# Editing a minibinder against a Streptomyces RiboL-PSP-HEPN domain-containing protein

Target sequence: MGGADLSAGPLTTSGEKTILEIASLISRATEHDIGSNIVNFATLAEAHVDRALKKLIDLSGALENRVGHQFYKELHDSIYRSWDSRYKWISQAFDVNIAGAKFAQDFKLLIELRNAIVHGGGRLTAMQTAKIPQMMKLKDGMSRILHAEIHGHDIFLDQRAANAAAKVCREYIIQFDTAVISLHKSFDV

Starting binder: MRIDDFSDEELMDLLEAGMRRAGGDPDDLSQVRAFIRVFLGFDEDDPRFKALFRLAEERKRRRRR

Predicted structure:
């Protein structure tokens, strides 16, 4: 019996493992690693999606010959370069249309926060500040959804932000897996 | 089966199994709090969180006897 698989709703093996890893990181969190944990949560959820997309491509039969394998090898970086590319493939190749949903929009804010932490050195990046209306919308969302307070361009994080990021990732993984499984009934990864 | 359909005992079994797979210790109550929040999805002010945490305390006592 898969007793360990009695989790709520349809969830892939990778999705469950990813949520458990996030839980493990939160259980050991300190004030000194809040930013790195937020980055790790976003990266773990992203890796789950990338594994799922690769599995969908495998199951499609596209990689069963050398030509298909070569196309995938050459397209790999393009597929996984951005979330726009990921959603385009998931939607157009596999008919899973989730990018507009609230859980996906909340996760997009988390990806922006990760970008600011990693590429902005704890400040909003040049791209994030380029247009004032868009920057203000981003700051509002980061504060409201992620508890990430931004003064000027500087980002201030505490445990509430790590907890919010984990919650956004959990919801994303669950809703993503549910959406994929609803359209690809036996799917697991 | 959805998480709302499980009894508290069933949820604790699920939680403890998940914790062990992740390298956690169900007798470490601080870890249990994190897994109830993140794995099971119950905020700390939720009555179900409180019931599960109390059950975890009881199971810990029984295991240490």
């Amino acid at each position: 019996m898969g007793g360990a698989d009695l989790s709520a709703g349809p969830l892939t093996t990778s999705g469950e493992k990813t949520i458990l890893e996030i839980a493990s990181l939160i259980s050991r969190a300190t004030e000194h690693d809040i930013g790195s944990n937020i980055v790790n949560f976003a990266t773990l959820a992203e890796a789950h999606v990338d594994r799922a997309l690769k599995k969908l491509i495998d199951l499609s039969g596209a990689l069963e010959n050398r030509v298909g394998h070569q196309f995938y090898k050459e397209l790999h970086d393009s597929i996984y370069r951005s979330w726009d590319s990921r959603y385009k493939w998931i939607s157009q190749a596999f008919d899973v249309n989730i990018a507009g949903a609230k859980f996906a929009q909340d996760f997009k804010l988390l990806i922006e926060l990760r970008n600011a932490i990693v590429h902005g050195g704890g400040r909003l990046t040049a791209m994030q500040t380029a247009k004032i209306p868009q920057m203000m919308k981003l700051k509002d969302g980061m504060s409201r959804i992620l508890h990430a307070e931004i003064h000027g361009h500087d980002i201030f994080l505490d445990q509430r932000a790590a907890n919010a990021a984990a919650k956004v990732c959990r919801e994303y993984i669950i809703q993503f897996d549910t959406a994929v499984i609803s359209l690809h009934k036996s799917f697991d990864v | 089966m959805r998480i709302d359909d499980f009894s508290d005992e069933e949820l604790m079994d699920l939680l403890e199994a998940g914790m062990r797979r992740a390298g956690g210790d169900p007798d470490d109550l601080s870890q249990v709090r994190a897994f109830i929040r993140v794995f099971l999805g119950f905020d700390e002010d939720d009555p179900r969180f409180k019931a599960l945490f109390r059950l975890a305390e009881e199971r810990k006592r029984r295991r240490r006897r």

All structures and outcomes here were computed by structure prediction, and none was measured in an assay.

## Tyrosine in place of Gly18, arginine in place of Gln31, glutamine in place of Gly41

Predicted binding was far weaker with these edits, and the starting design remained the baseline. Binder Gln31, in helix 2, had rested on target Ser27, while Gly18 in helix 1 and Gly41 in a loop had grazed target Leu20 and Arg170, respectively. The mutant could not be placed reliably. Larger side chains may have crowded the interface, but no single edit could be blamed.

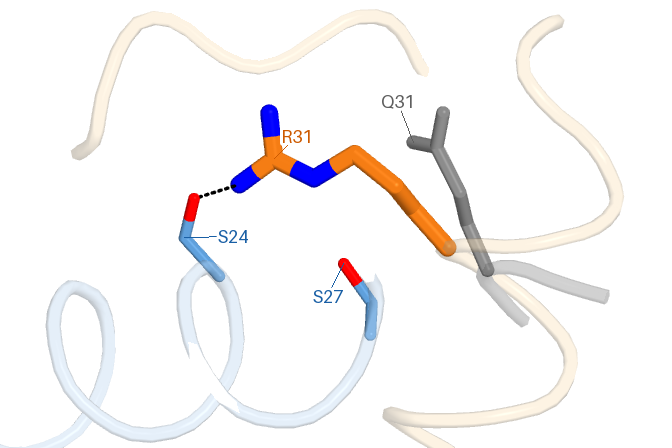
Arginine in place of Gln31 near target Ser24 and Ser27, with the old side chain gray, the new one orange and target residues blue. These views use one predicted model apiece and draw its polar contacts as dashes; only those that persist from model to model count as bonds in the text.

## Valine in place of Ala22

Valine here was predicted to be helpful, and the mutant became the baseline. In binder helix 1, alanine had packed against target Leu20; valine reached target Lys17 as well. Its extra methyl groups probably covered more nonpolar surface, which lysine's hydrocarbon stem can supply. Elsewhere, binder Phe39 gained contact with target Ile19, while binder Asp43 lost its salt bridge to target Lys167.

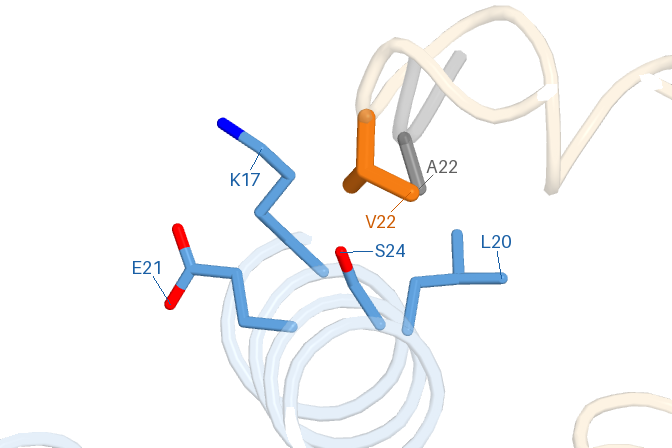
Valine in place of Ala22, with target Lys17, Leu20, Glu21 and Ser24.

## Isoleucine in place of Asp4, valine in place of Phe39, tryptophan in place of Asp43

Predicted affinity fell sharply, and the edits were dropped. At binder position 39, in helix 2, valine kept the backbone hydrogen bond to target Arg170 and the packing on target Ile19 and Leu20, but exchanged target Glu16 for Met1. Binder Val38 also lost target Ile26. In the binder's loops, Trp43 lay against target Asn163 and Lys167, and position 4 still made no lasting contact. Losing the aromatic ring was a plausible, though unisolated, cause.

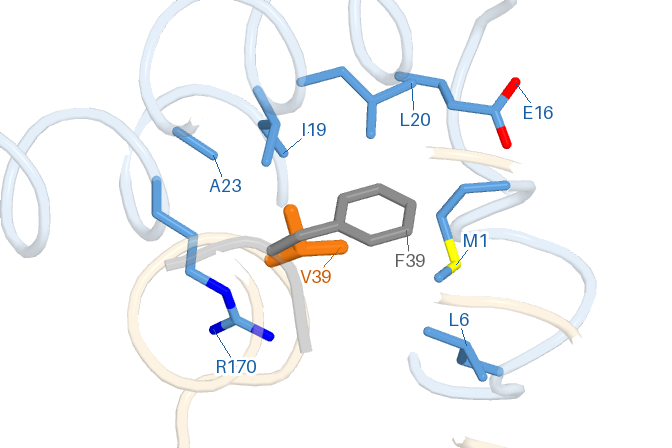
Valine in place of Phe39, with target residues including Glu16, Ile19, Leu20 and Arg170.

## Valine in place of Ile3, arginine in place of Gln31, tyrosine in place of Phe39

This combination was predicted to be very harmful and was discarded. Binder Ile3, in a loop, had only brushed target Leu6, whereas Gln31 and Phe39 had packed directly on the target. No dependable complex emerged. Arg31 had now appeared in two such mutants, making it a suspect, although it was never tested alone.

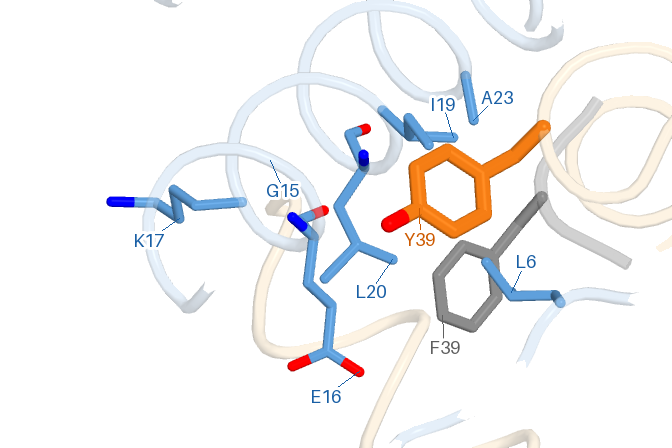
Tyrosine in place of Phe39, overlaid on the baseline's pose, with target residues including Glu16, Ile19 and Leu20.

## Leucine in place of Met1, isoleucine in place of Val38, glutamine in place of Arg65

Predicted affinity rose, and all three edits entered the baseline. In binder helix 2, Ile38 retained valine's packing on target Ile22, Ala23 and Ile26 and its backbone bond to target Arg170, and added target Ala166. A slightly longer hydrophobic side chain may have filled this patch better. However, binder Leu1 also made new, glancing contacts, including target Leu6 and Leu11, and the salt bridge from binder Asp43 to target Lys167 returned, so credit could not be assigned. Position 65 had no steady contact before or after.

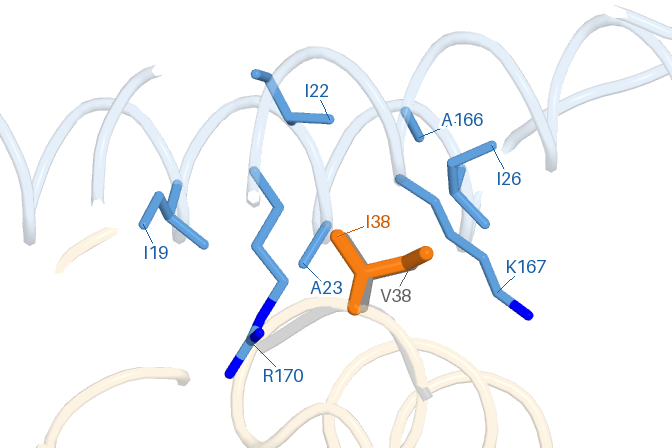
Isoleucine in place of Val38, with target residues including Ile22, Ala23, Ile26 and Ala166.

## Histidine in place of Phe49

The edit was predicted to be harmless but brought no gain, so the baseline stood. Neither ring at this position in binder helix 3 engaged the target steadily, which probably explained the indifference.

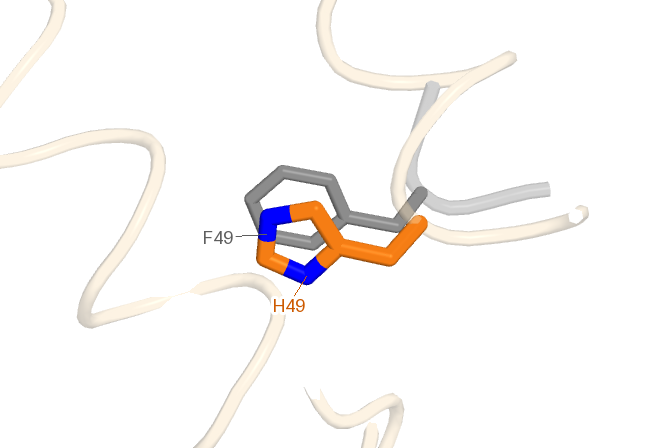
Histidine in place of Phe49, with no target residue close enough to be drawn.

## Asparagine in place of Arg2, serine in place of Gly18, isoleucine in place of Leu40

Much weaker binding was predicted, and none of these edits was kept. The faint contact of binder loop position 2 shifted from target Pro10 to Leu6, Ser18 packed on target Leu20, and Ile40 in helix 2 preserved the backbone bond to target Arg170. Binder Val22 lost target Lys17, perhaps because serine shifted helix 1, but these modest changes did not clearly explain so large a fall.

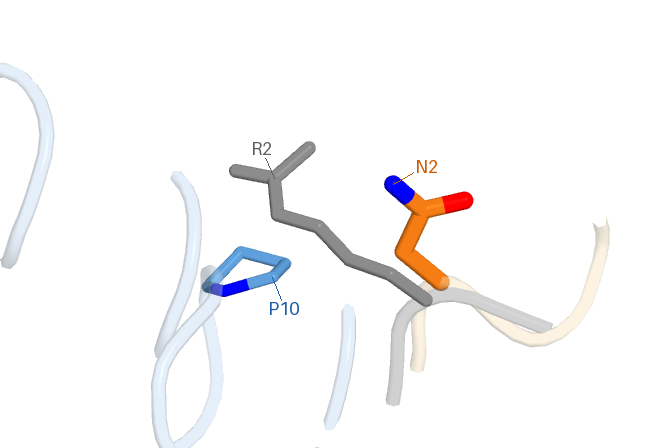
Asparagine in place of Arg2, with target Pro10.

## Valine in place of Asp4, lysine in place of Arg21, phenylalanine in place of Leu40

Predicted affinity dropped steeply, leaving the baseline unchanged. In binder helix 1, Lys21 maintained arginine's salt bridge to target Glu16. Binder Phe40 kept the backbone bond to target Arg170 and added packing on target Leu6, while position 4 skimmed target Ser7 instead of Leu6. With the main interactions intact, the contacts left the result unexplained.

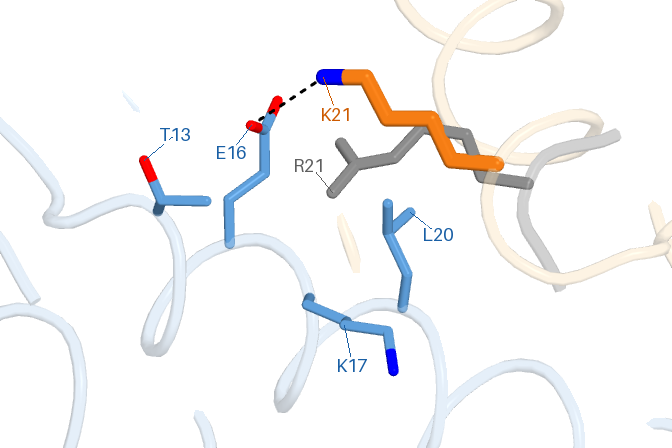
Lysine in place of Arg21, with target Thr13, Glu16, Lys17 and Leu20.

## Glutamine in place of Leu14

Glutamine left predicted binding about the same and was not adopted. In binder helix 1, leucine had lightly touched target Glu16, whereas glutamine packed on target Leu6. The position apparently tolerated either a polar or a nonpolar side chain.

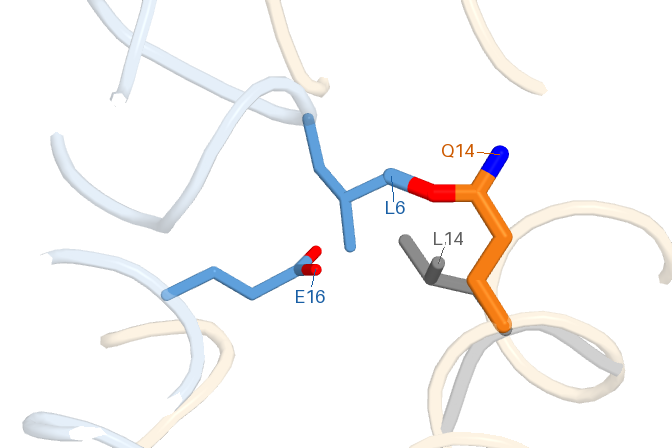
Glutamine in place of Leu14, with target Leu6 and Glu16.

## Phenylalanine in place of Asp4, isoleucine in place of Arg21, methionine in place of Phe39

Together these edits were predicted to be severely harmful, and they were set aside. The mutant had no trustworthy pose. Isoleucine could not replace the charge that binder Arg21 offered target Glu16, and methionine lacked the ring that had lain on target Glu16 and Leu20. Either loss might have mattered, as might added bulk at position 4 near target Leu6.

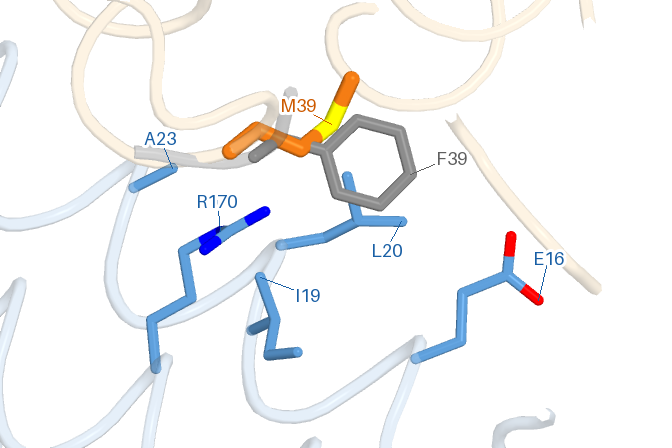
Methionine in place of Phe39, with target Glu16, Ile19, Leu20, Ala23 and Arg170.

## Methionine in place of Ala34, methionine in place of Leu40, leucine in place of Asp43

Predicted binding weakened greatly, and the baseline was retained. No binding arrangement could be assigned with confidence. Binder Ala34, in helix 2, had sat against target Ile26 and Ser27, where methionine may have been too long. Leu43 could not pair with the charge of target Lys167, while Met40 could in principle still have made the backbone bond to target Arg170. Their effects were not separated.

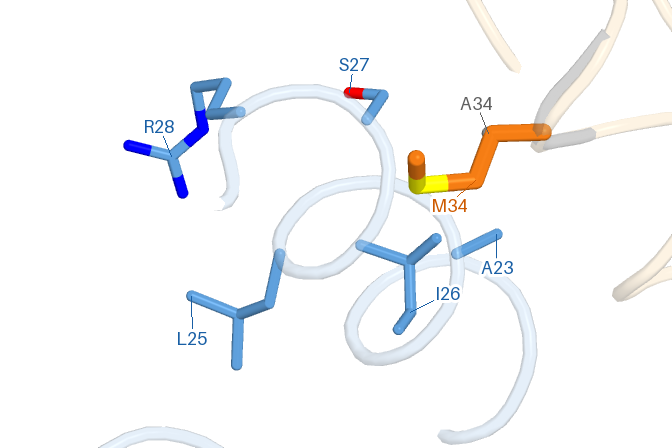
Methionine in place of Ala34, overlaid on the baseline's pose, with target residues including Ile26 and Ser27.

## Glutamate in place of Ile38

This edit alone lowered predicted affinity drastically and was rejected. Binder Glu38 kept target Ala23, Ile26 and the backbone bond to Arg170, but lost target Ile22 and Ala166. Binder Asp43 also lost its salt bridge, although binder Phe35 gained target Ser27. Stripping water from a carboxylate in this hydrophobic patch was probably costly, consistent with the better showing of valine and isoleucine.

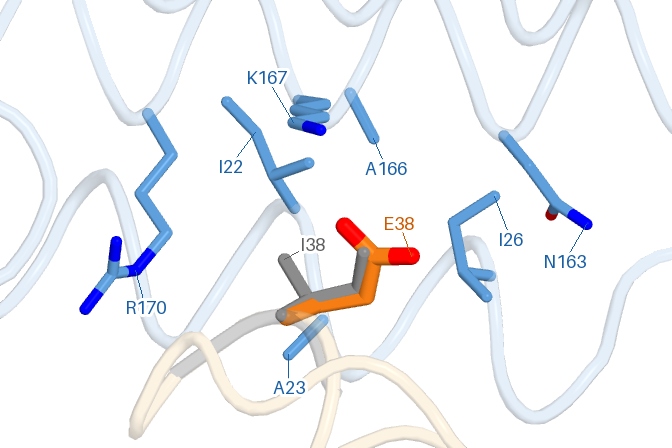
Glutamate in place of Ile38, with target residues including Ile22, Ala23, Ile26 and Ala166.

## Isoleucine in place of Arg37

Isoleucine was predicted to be highly harmful, so arginine stayed. From binder helix 2, Arg37 had formed a hydrogen bond to target Asn163, which a short hydrocarbon side chain could not reproduce. The mutant yielded no credible complex, suggesting that arginine's reach or polarity mattered.

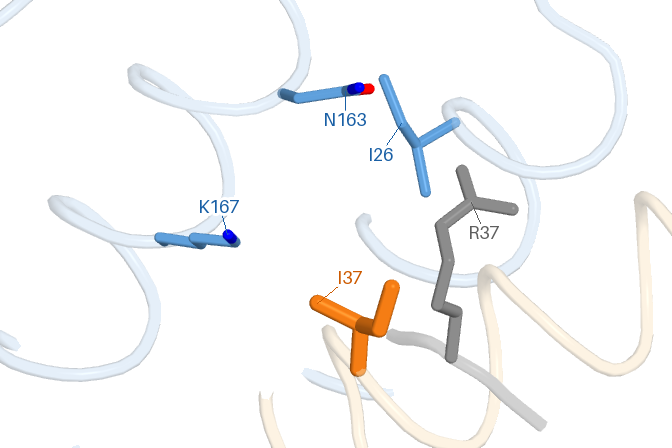
Isoleucine in place of Arg37, with target Ile26, Asn163 and Lys167.

## Tyrosine in place of Gln31

With tyrosine, predicted binding was far weaker, and the edit was abandoned. Binder Gln31 had packed on target Ser27, but the mutant's position on the target was uncertain. Together with the Arg31 mutants, this suggested little room for a side chain larger than glutamine.

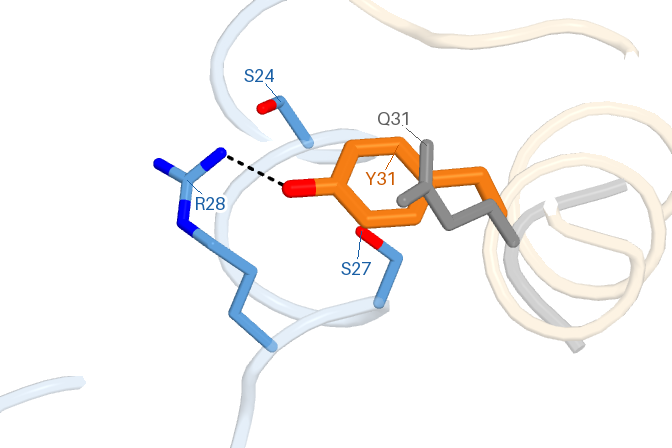
Tyrosine in place of Gln31, with target Ser24, Ser27 and Arg28.

## Tyrosine in place of Phe39, glutamate in place of Asp43, methionine in place of Phe53

Predicted binding was stronger, and this mutant became the baseline. Binder Tyr39 preserved the ring's packing on target Glu16 and Leu20 and the backbone bond to target Arg170, and added a hydrogen bond to Glu16, presumably through its hydroxyl. Binder Glu43 kept the salt bridge to target Lys167, binder Arg21 gained packing on target Leu20, and position 53 in helix 3 still lacked steady contact. The new bond was a plausible source of the gain, though not isolated. Tyr39's earlier poor result may therefore have reflected its companion edits or the different baseline.

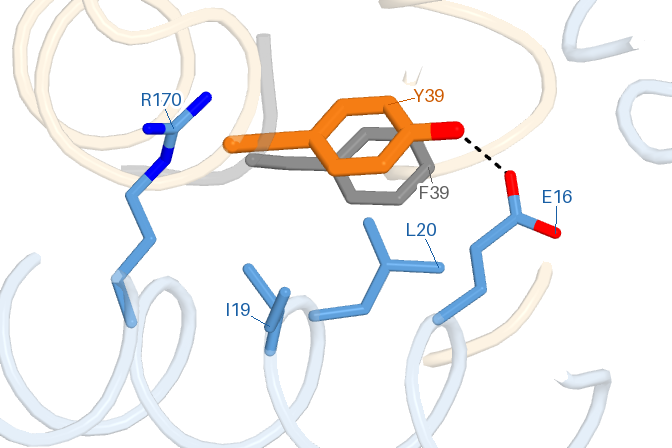
Tyrosine in place of Phe39, with target Glu16, Ile19, Leu20 and Arg170.

## The resulting design and the target's preferences

That mutant was the best overall, carrying Leu1, Val22, Ile38, Tyr39, Glu43, Met53 and Gln65. Its interface was modelled confidently, and its predicted binding was far stronger than the starting design's.

Final binder: LRIDDFSDEELMDLLEAGMRRVGGDPDDLSQVRAFIRIYLGFEEDDPRFKALMRLAEERKRRRRQ

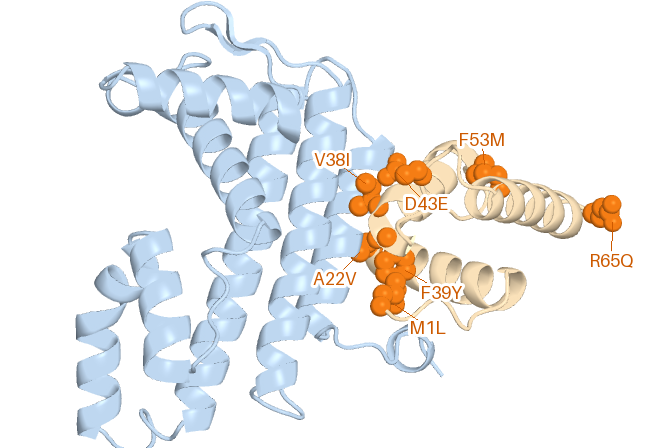
The final complex, with the target pale blue, the binder pale orange and side chains that differ from the start as orange spheres.

The predictions favored a hydrophobic center: binder Val22 on target Lys17 and Leu20, binder Phe35 on target Leu20 and Ala23, and binder Ile38 on target Ile22, Ala23 and Ile26. Around it, they favored arginine at 21 and tyrosine at 39 facing target Glu16, an acidic residue at 43 facing target Lys167, and backbone hydrogen bonds from binder positions 38 to 40 to target Arg170.

They also favored keeping binder Arg37, although its bond to target Asn163 was not among the final design's main contacts, and keeping Gln31 and the small Ala34 beside target Ser27. The clearest things to avoid were an acidic side chain at 38, isoleucine at 37 and a bulky ring at 31. Enlarging position 34 or removing the ring at 39 also looked unfavorable, but only in combination with other edits.